# Tuning a minibinder against a Rhodobacterales methyltransferase domain

The target is a methyltransferase domain-containing protein from Rhodobacterales. The site is the edge and face of a β-sheet, with neighboring helices and loops. All structures and changes in binding here come from computation, not experiment.

Target sequence: MTGFNAFQYADPVAALREARRVTRPGGKVFIMTWGEPGSMEATALVAALKPLLPPPPANAAGPFYLSEQGKLQELAASAGLDPQEVFDVPLQWIYPDLATALRGLGSSGVAVKAAETSEQNALDAAHQAALAAFVQPDGSYRIGASFRVLMANAQA

Starting binder, 85 residues: SIELDLDFLDFDDDDFLLLPVIVINEDDDDDTIKIKLYIFPFSKKGVKKYVFSFQVKGKLTKKEEKKIPKKYAKIVSKVIFEKVR

Folding the sequences together gives this model.
């Protein structure tokens, strides 16, 4: 299962150091994560799995940690990049039916992590309950989302 | 303008997309642009790296420069969350 934004389960600095290594002086690096959680409908779907996650470590960051003000900049700087600008990219997820929506939502890093310790029935039930708010008159689902992108320069 | 076709992105079933990362290197001496797209999926075997390289003539405007990560974000969203491959 391919997951998005799995930094809380892997070392993002190592990946960013490799990006820095291949960036020429004057080159640019773009890094993306979730957009502002308060401004997107997708937040409810990502958050719906929280009860199914293993207990976090005492200092664990949530799935929207990098979306907090300044956090992408801090990550980029820790990898030796020079952060310049942050902007959001609006997105929509459109699913023709529930089964398709459940398969799509199962691809988040949070969903992949939750599946390690919970049955698929429990994941599907949590997502189905949260999806109810986004069903359209024709039975399709439409969910507003966004990614947040940081632009950084390589340092000499 | 620059056209990007990233529909060729194909991940193994047990890959994670750690953080989507794009690197743009410009070669001002030859008035050409080398664009490298780095994707760092994580799998049970460690962090993988996929590199896709494009070269175009001309120079990026600031508007065009931002189109690349915007288009990449939309393609990643479709591939990951709508499973269009």
């Amino acid at each position: 299962m391919t997951g998005f934004n799995a930094f809380q389960y892997a070392d993002p600095v190592a990946a960013l150091r490799e990006a820095r290594r291949v960036t020429r002086p004057g080159g640019k690096v773009f890094i993306m994560t979730w957009g502002e959680p308060g401004s997107m409908e997708a937040t409810a779907l990502v958050a719906a799995l929280k009860p199914l996650l293993p207990p976090p470590p005492a200092n664990a960051a949530g799935p929207f940690y990098l979306s907090e003000q300044g956090k992408l900049q801090e990550l980029a700087a820790s990898a030796g990049l020079d952060p310049q600008e942050v902007f959001d990219v609006p997105l929509q997820w459109i699913y023709p039916d529930l089964a398709t929506a459940l398969r799509g939502l199962g691809s988040s890093g949070v969903a992949v992590k939750a599946a390690e310790t919970s049955e698929q029935n429990a994941l599907d039930a949590a997502h189905q309950a949260a999806l109810a708010a986004f069903v359209q008159p024709d039975g399709s689902y439409r969910i507003g989302a966004s990614f947040r992108v940081l632009m950084a320069n390589a340092q000499a | 303008s620059i056209e990007l076709d990233l529909d060729f992105l194909d991940f193994d079933d047990d890959d994670f997309l750690l953080l989507p990362v794009i690197v743009i290197n410009e070669d001002d001496d030859d008035d050409t642009i080398k664009i490298k797209l780095y994707i760092f999926p994580f799998s049970k075997k460690g962090v993988k790296k996929y590199v896709f390289s494009f070269q175009v003539k001309g120079k990026l405007t600031k508007k065009e420069e931002k189109k690349i990560p915007k288009k990449y974000a939309k393609i990643v969203s479709k591939v990951i969350f709508e499973k269009v491959r």

Mutations are always in the binder, and the residues they contact are the target's. Each trial is compared with the baseline, the best design so far.

## Trial 1

What happens when the binder's first strand takes p.Leu18Phe, p.Pro20Val, p.Asn25Val and p.Asp27Gln? Leu18 contacts target Ala6, Ala10 and Pro12; Pro20 contacts Phe4 and Met32; Asn25 hydrogen-bonds to Val22 and Arg24; Asp27 grazes Arg24.

The variant is expected to be a stronger binder and becomes the baseline. The pose shifts: Phe18 reaches Pro63 and Leu66, Val25 pairs backbones with Lys28, and binder Val21 takes over Pro20's backbone bond to Met32. Valine suits strands better than proline or asparagine, which may favor this pairing, though no mutation is tested alone.

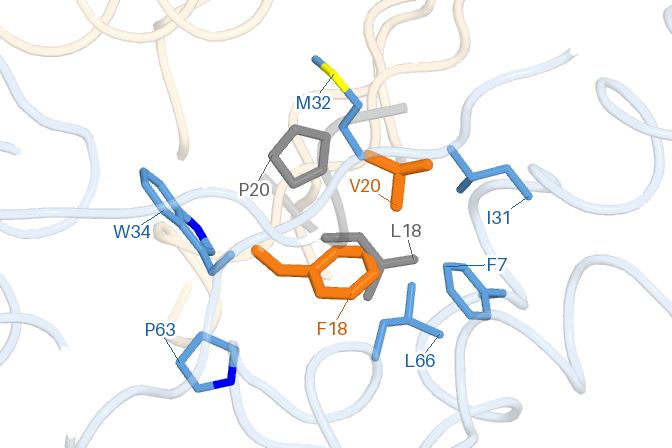
p.Leu18Phe and p.Pro20Val near Met32, Pro63 and Leu66, with old side chains gray (overlaid on the new pose), new ones orange and target residues blue. Dashes in these pictures mark polar contacts in a single prediction; a bond that most other predictions lack is treated as absent in the text.

## Trial 2

How do p.Asp12Glu, in a loop, and first-strand p.Leu19Val, p.Glu26Leu and p.Gln27Glu fare? Asp12 has no steady partner, Leu19 contacts target Thr33 and Phe147, Glu26 contacts Thr23 and Arg24, and Gln27 grazes Arg24.

They are computed to be highly unfavorable. Leu26 now pairs with Lys28, Glu27 inherits Glu26's contacts, and Val19 only brushes Trp34. The strand appears to slip by one residue, probably misplacing its side chains.

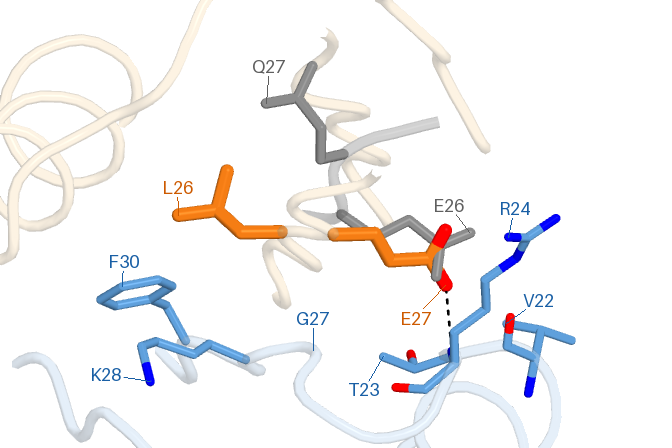
p.Glu26Leu and p.Gln27Glu beside target Thr23, Arg24, Lys28 and Phe30.

## Trial 3

What follows from loop mutations p.Asp15Glu and p.Lys45Arg with second-strand p.Phe40Trp and p.Phe42Asp? Phe40 rests on target Ala15, Lys45 grazes Tyr9, and the others lack steady contacts.

A weaker binder is expected. Asp42 hydrogen-bonds to Gly109, but Trp40 leaves Ala15, and the binder's helix loses contacts with Met32, Leu91 and Trp93. Tryptophan may be too bulky here.

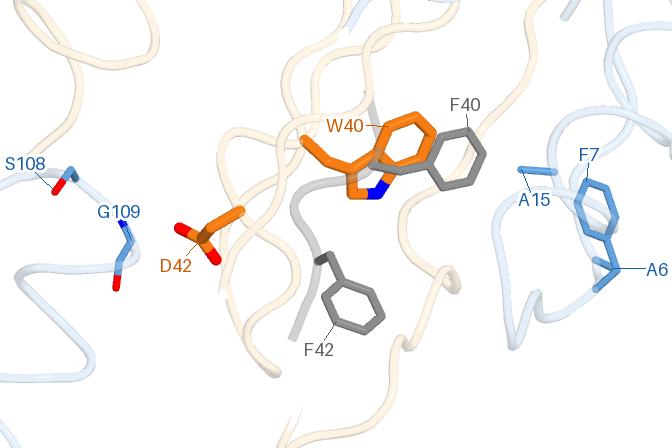
p.Phe40Trp and p.Phe42Asp with target Ala15 and Gly109.

## Trial 4

What about p.Ile22Val and p.Phe42Ile, in the first and second strands? Ile22 sits against target Leu16, while Phe42 has no steady partner.

The pair is computed to be very unfavorable. Val22 still meets Leu16 and Ile42 brushes Pro12, but the binder shifts and its Ala73 leaves Met32. Smaller side chains may pack more loosely, although the contacts hardly explain so large a loss.

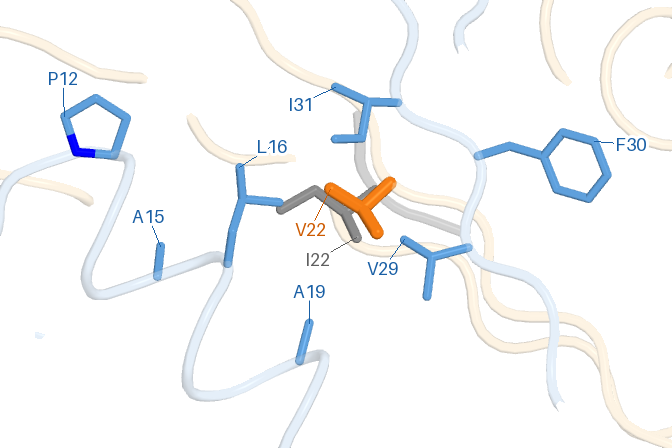
p.Ile22Val near target Pro12, Leu16 and Ile31.

## Trial 5

What comes of p.Leu17Tyr and p.Val47Arg in loops, p.Val25Ile in the first strand and p.Glu65Asp in the helix? Leu17 contacts target Trp34 and Val110, Val47 grazes Tyr9, Val25 contacts Lys28 and Phe30, and Glu65 touches Met151.

This design is expected to be a much weaker binder. Ile25 keeps both partners and Arg47 bonds to Tyr9's backbone, but Tyr17 trades its partners for Gly109, and Asp65 moves to Lys28. Losing the Trp34 backbone bond may contribute.

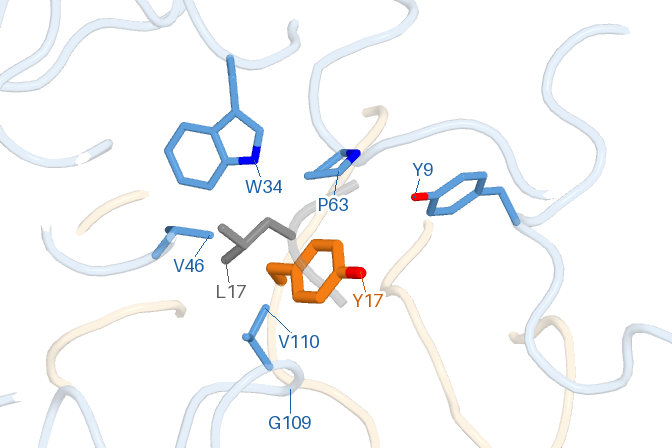
p.Leu17Tyr with target Trp34, Gly109 and Val110.

## Trial 6

How does the binder respond to p.Asp10Tyr and p.Lys44Leu in loops, plus helix mutations p.Pro69Glu and p.Glu82Thr? The loop residues lack steady contacts; Pro69 lies on target Phe30, and Glu82 on Trp93.

The set is computed to be strongly unfavorable, and no reliable binding arrangement emerges. Burying glutamate's charge against Phe30 could be costly, but the cause remains uncertain.

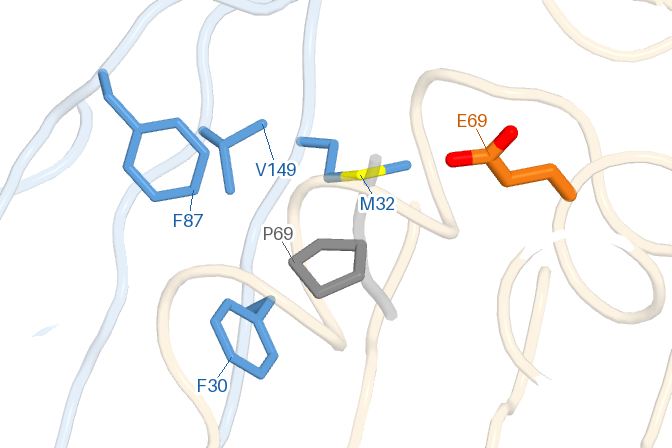
p.Pro69Glu, overlaid on the earlier pose, near target Phe30, Met32 and Phe87.

## Trial 7

What do first-strand p.Glu26Asp and loop p.Lys44Asp do? Glu26 leans on target Thr23 and hydrogen-bonds to Arg24's backbone; Lys44 has no steady partner.

The result is expected to be a weaker binder. Asp26 only grazes Arg24, Asp44 finds no partner, and the helix loses contacts with Phe87, Leu91 and Met151. Aspartate keeps glutamate's charge but probably lacks the reach.

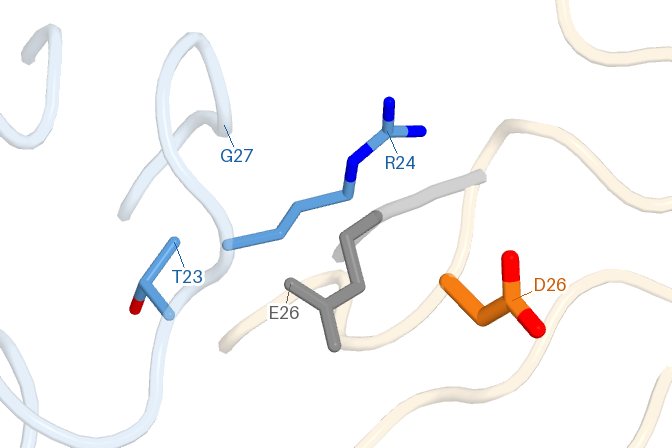
p.Glu26Asp beside target Thr23 and Arg24.

## Trial 8

What is the effect of first-strand p.Phe18Tyr and p.Leu19Ile with helix p.Lys70Asp and p.Phe81Met? Phe18 contacts target Pro63 and Leu66; Leu19, Thr33 and Phe147; Lys70, Phe87 and Val89; Phe81, Trp34, Trp93 and Tyr95.

Together they are computed to be very unfavorable. Tyr18 keeps its partners and Ile19 swaps Phe147 for Trp34, but Asp70 merely brushes Val89 and Met81 retains only Trp93. The helix likely misses lysine's long hydrocarbon stem and phenylalanine's ring.

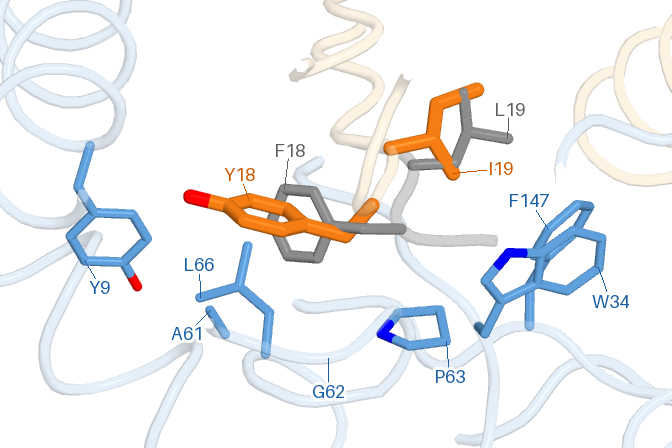
p.Phe18Tyr and p.Leu19Ile among target Trp34, Pro63, Leu66 and Phe147.

## Trial 9

Where do loop p.Phe16Pro and first-strand p.Val21Thr lead? Phe16 touches target Gly109, and Val21 meets Met32 through both backbone and side chain.

Binding is expected to be weaker. Pro16 has no steady contact, and Thr21 keeps the backbone bond but loses the packing. Threonine's hydroxyl probably suits the nonpolar methionine less well than valine's methyl.

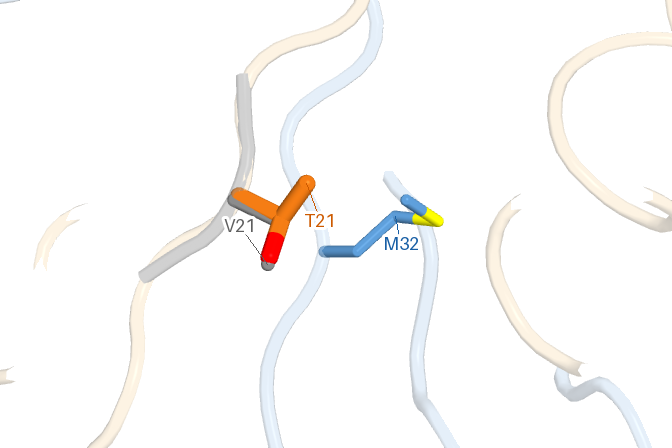
p.Val21Thr next to target Met32.

## Trial 10

What happens with first-strand p.Val21Arg and C-terminal p.Arg85Ala? Val21 pairs with and rests on target Met32, while Arg85 touches Ser107.

A far weaker binder is expected, in a different pose. Arg21 loses Met32 and only skims Lys28, Val29 and Phe30; Ala85 lands on Trp93. A long, charged side chain likely fits poorly on this hydrophobic sheet face.

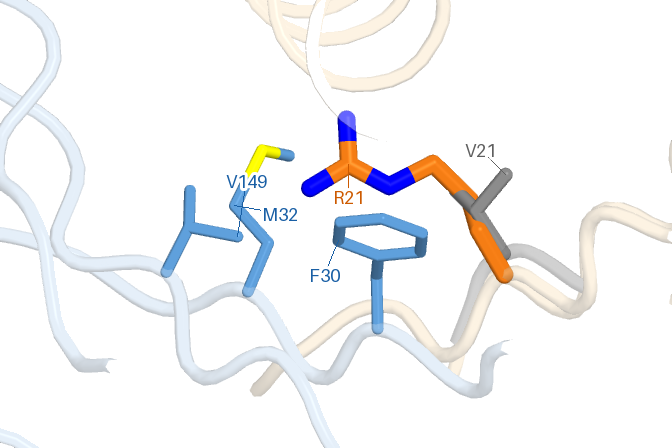
p.Val21Arg near target Phe30, Met32 and Val149, with the old binder overlaid on the new pose.

## Trial 11

How do first-strand p.Phe18Leu and p.Val21Ile fare? Phe18 lies against target Pro63 and Leu66, and Val21 against Met32.

The pair is computed to be favorable and becomes the baseline. Leu18 keeps both partners, while Ile21 holds Met32 and also reaches Phe147. Isoleucine's extra carbon plausibly fills hydrophobic space, consistent with the threonine and arginine results, though Leu18 may share the credit.

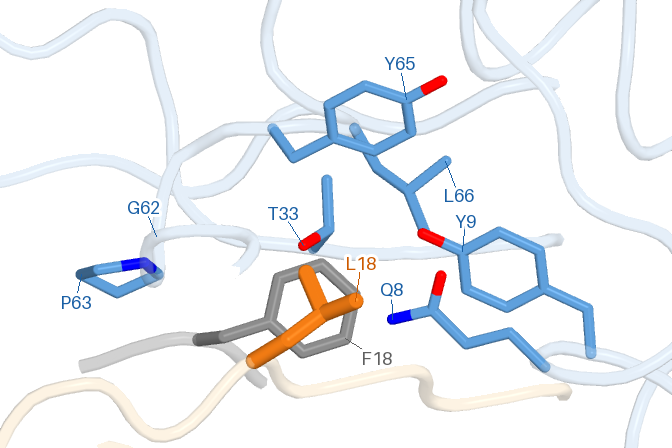
p.Phe18Leu beside target Pro63 and Leu66.

## Trial 12

What follows from loop p.Asp15Glu and second-strand p.Tyr38Lys? Asp15 grazes target Val110 and Lys113, and Tyr38 covers Ala15.

The variant is expected to be a much weaker binder. It adopts another pose, with Glu15 brushing Gly62 and Pro63 and Lys38 lacking a steady partner. Losing the ring against the target's helix may be responsible, although Glu15 also appeared in trial 3's predicted loss.

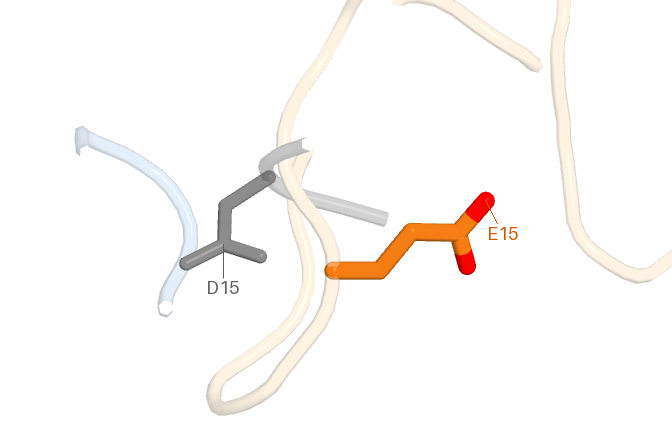
p.Asp15Glu, with the old binder overlaid on the new pose and no target residue close enough to draw.

## Trial 13

What about first-strand p.Leu19Tyr and p.Ile22Met, second-strand p.Phe42Gly and helix p.Phe81His? Leu19 contacts target Thr33 and Trp34; Ile22, Pro12 and Leu16; Phe42, Pro12; Phe81, Trp34 and Trp93.

This combination is computed to be highly unfavorable. His81 keeps both tryptophans, but Tyr19 turns from Trp34 to Pro63, and neither Met22 nor Gly42 holds Pro12. Binder Phe40 also leaves Asp11 and Ala15, suggesting that packing against this target helix unravels.

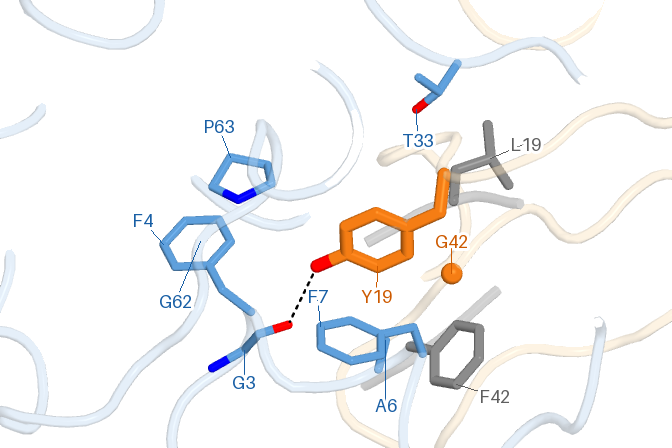
p.Leu19Tyr and p.Phe42Gly with target Phe7, Thr33 and Pro63.

## Trial 14

What comes of helix p.Ile80Leu with loop mutations p.Leu60Glu, p.Lys83Met and p.Arg85Ser? Ile80 rests on target Trp34, Lys83 hydrogen-bonds to Ser107, Leu60 grazes Gly26, and Arg85 grazes Ser107 and Val112.

Much weaker binding is expected. Met83 relocates to Lys28 and Phe30, the other three lack steady contacts, and binder Ile21 loses Phe147. The helix end apparently loses its anchorage, though no single mutation can be blamed.

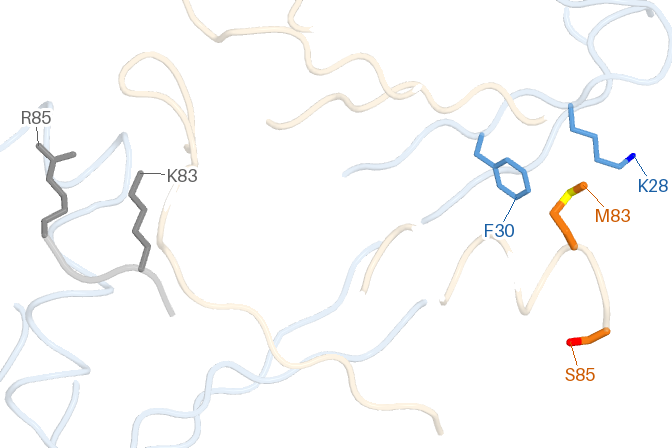
p.Lys83Met and p.Arg85Ser with target Lys28 and Phe30, the old binder overlaid on the new pose.

## Trial 15

What do second-strand p.Phe42Tyr and C-terminal p.Arg85Gln do? Phe42 lies on target Pro12, and Arg85 grazes Ser107 and Val112.

The pair is computed to be roughly neutral, so the baseline stands. Tyr42 trades Pro12 for Gln8 and Tyr9, hydrogen-bonding to Gln8's backbone, while Gln85 has no steady partner. The new contacts may simply offset the old.

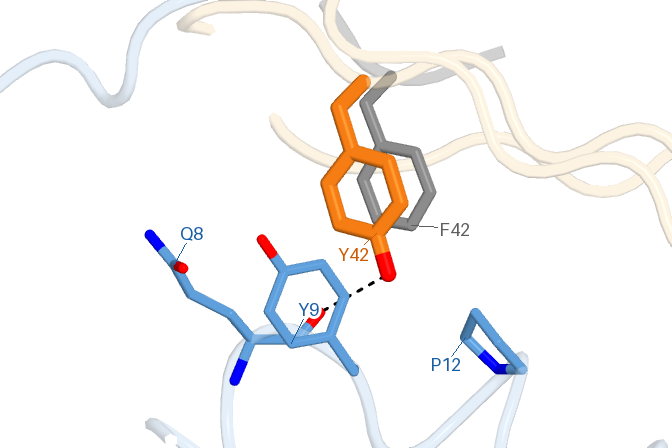
p.Phe42Tyr near target Gln8, Tyr9 and Pro12.

## What the target wants

The best design comes from trial 11 and is expected to be a far stronger binder than the start. It carries p.Pro20Val, p.Val21Ile, p.Asn25Val and p.Asp27Gln.

Final sequence: SIELDLDFLDFDDDDFLLLVIIVIVEQDDDDTIKIKLYIFPFSKKGVKKYVFSFQVKGKLTKKEEKKIPKKYAKIVSKVIFEKVR

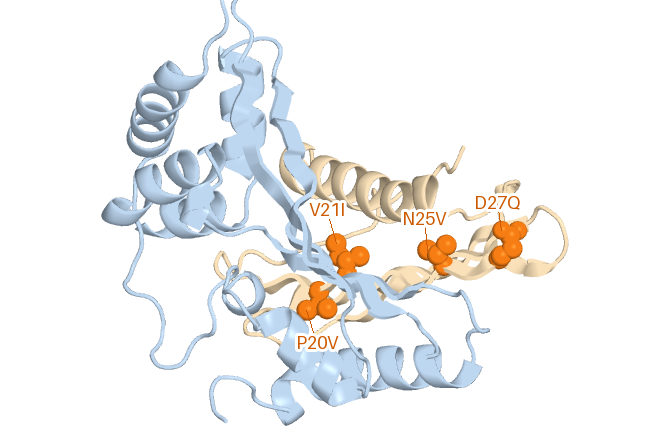
The final complex, target pale blue and binder pale orange, with side chains that differ from the start as orange spheres.

The predictions favor a binder strand that extends the target's sheet, with Ile21, Val23 and Val25 pairing backbones with target Met32, Phe30 and Lys28. Branched hydrophobic side chains suit it, notably Ile21 against Met32 and Phe147, and Ile22 against Pro12 and Leu16. Binder Leu18 and Leu19 cover Pro63, Leu66 and Trp34, while Glu26 reaches Arg24.

They also favor aromatic rings at binder positions 38, 40 and 42, beside the target's helix. On the binder's own helix, Pro69, Ala73 and Lys70's stem cover the sheet face, Ile80 and Phe81 meet Trp34, and Glu65 and Lys66 form salt bridges with Lys28 and Glu85.

Since mutations came in groups, the cautions are inferences: avoid polar or charged residues at binder position 21, acids at 69 and 70, shorter side chains at 22 and 26, loss of the rings at 38, 42 and 81, and changes that slide the strand out of register.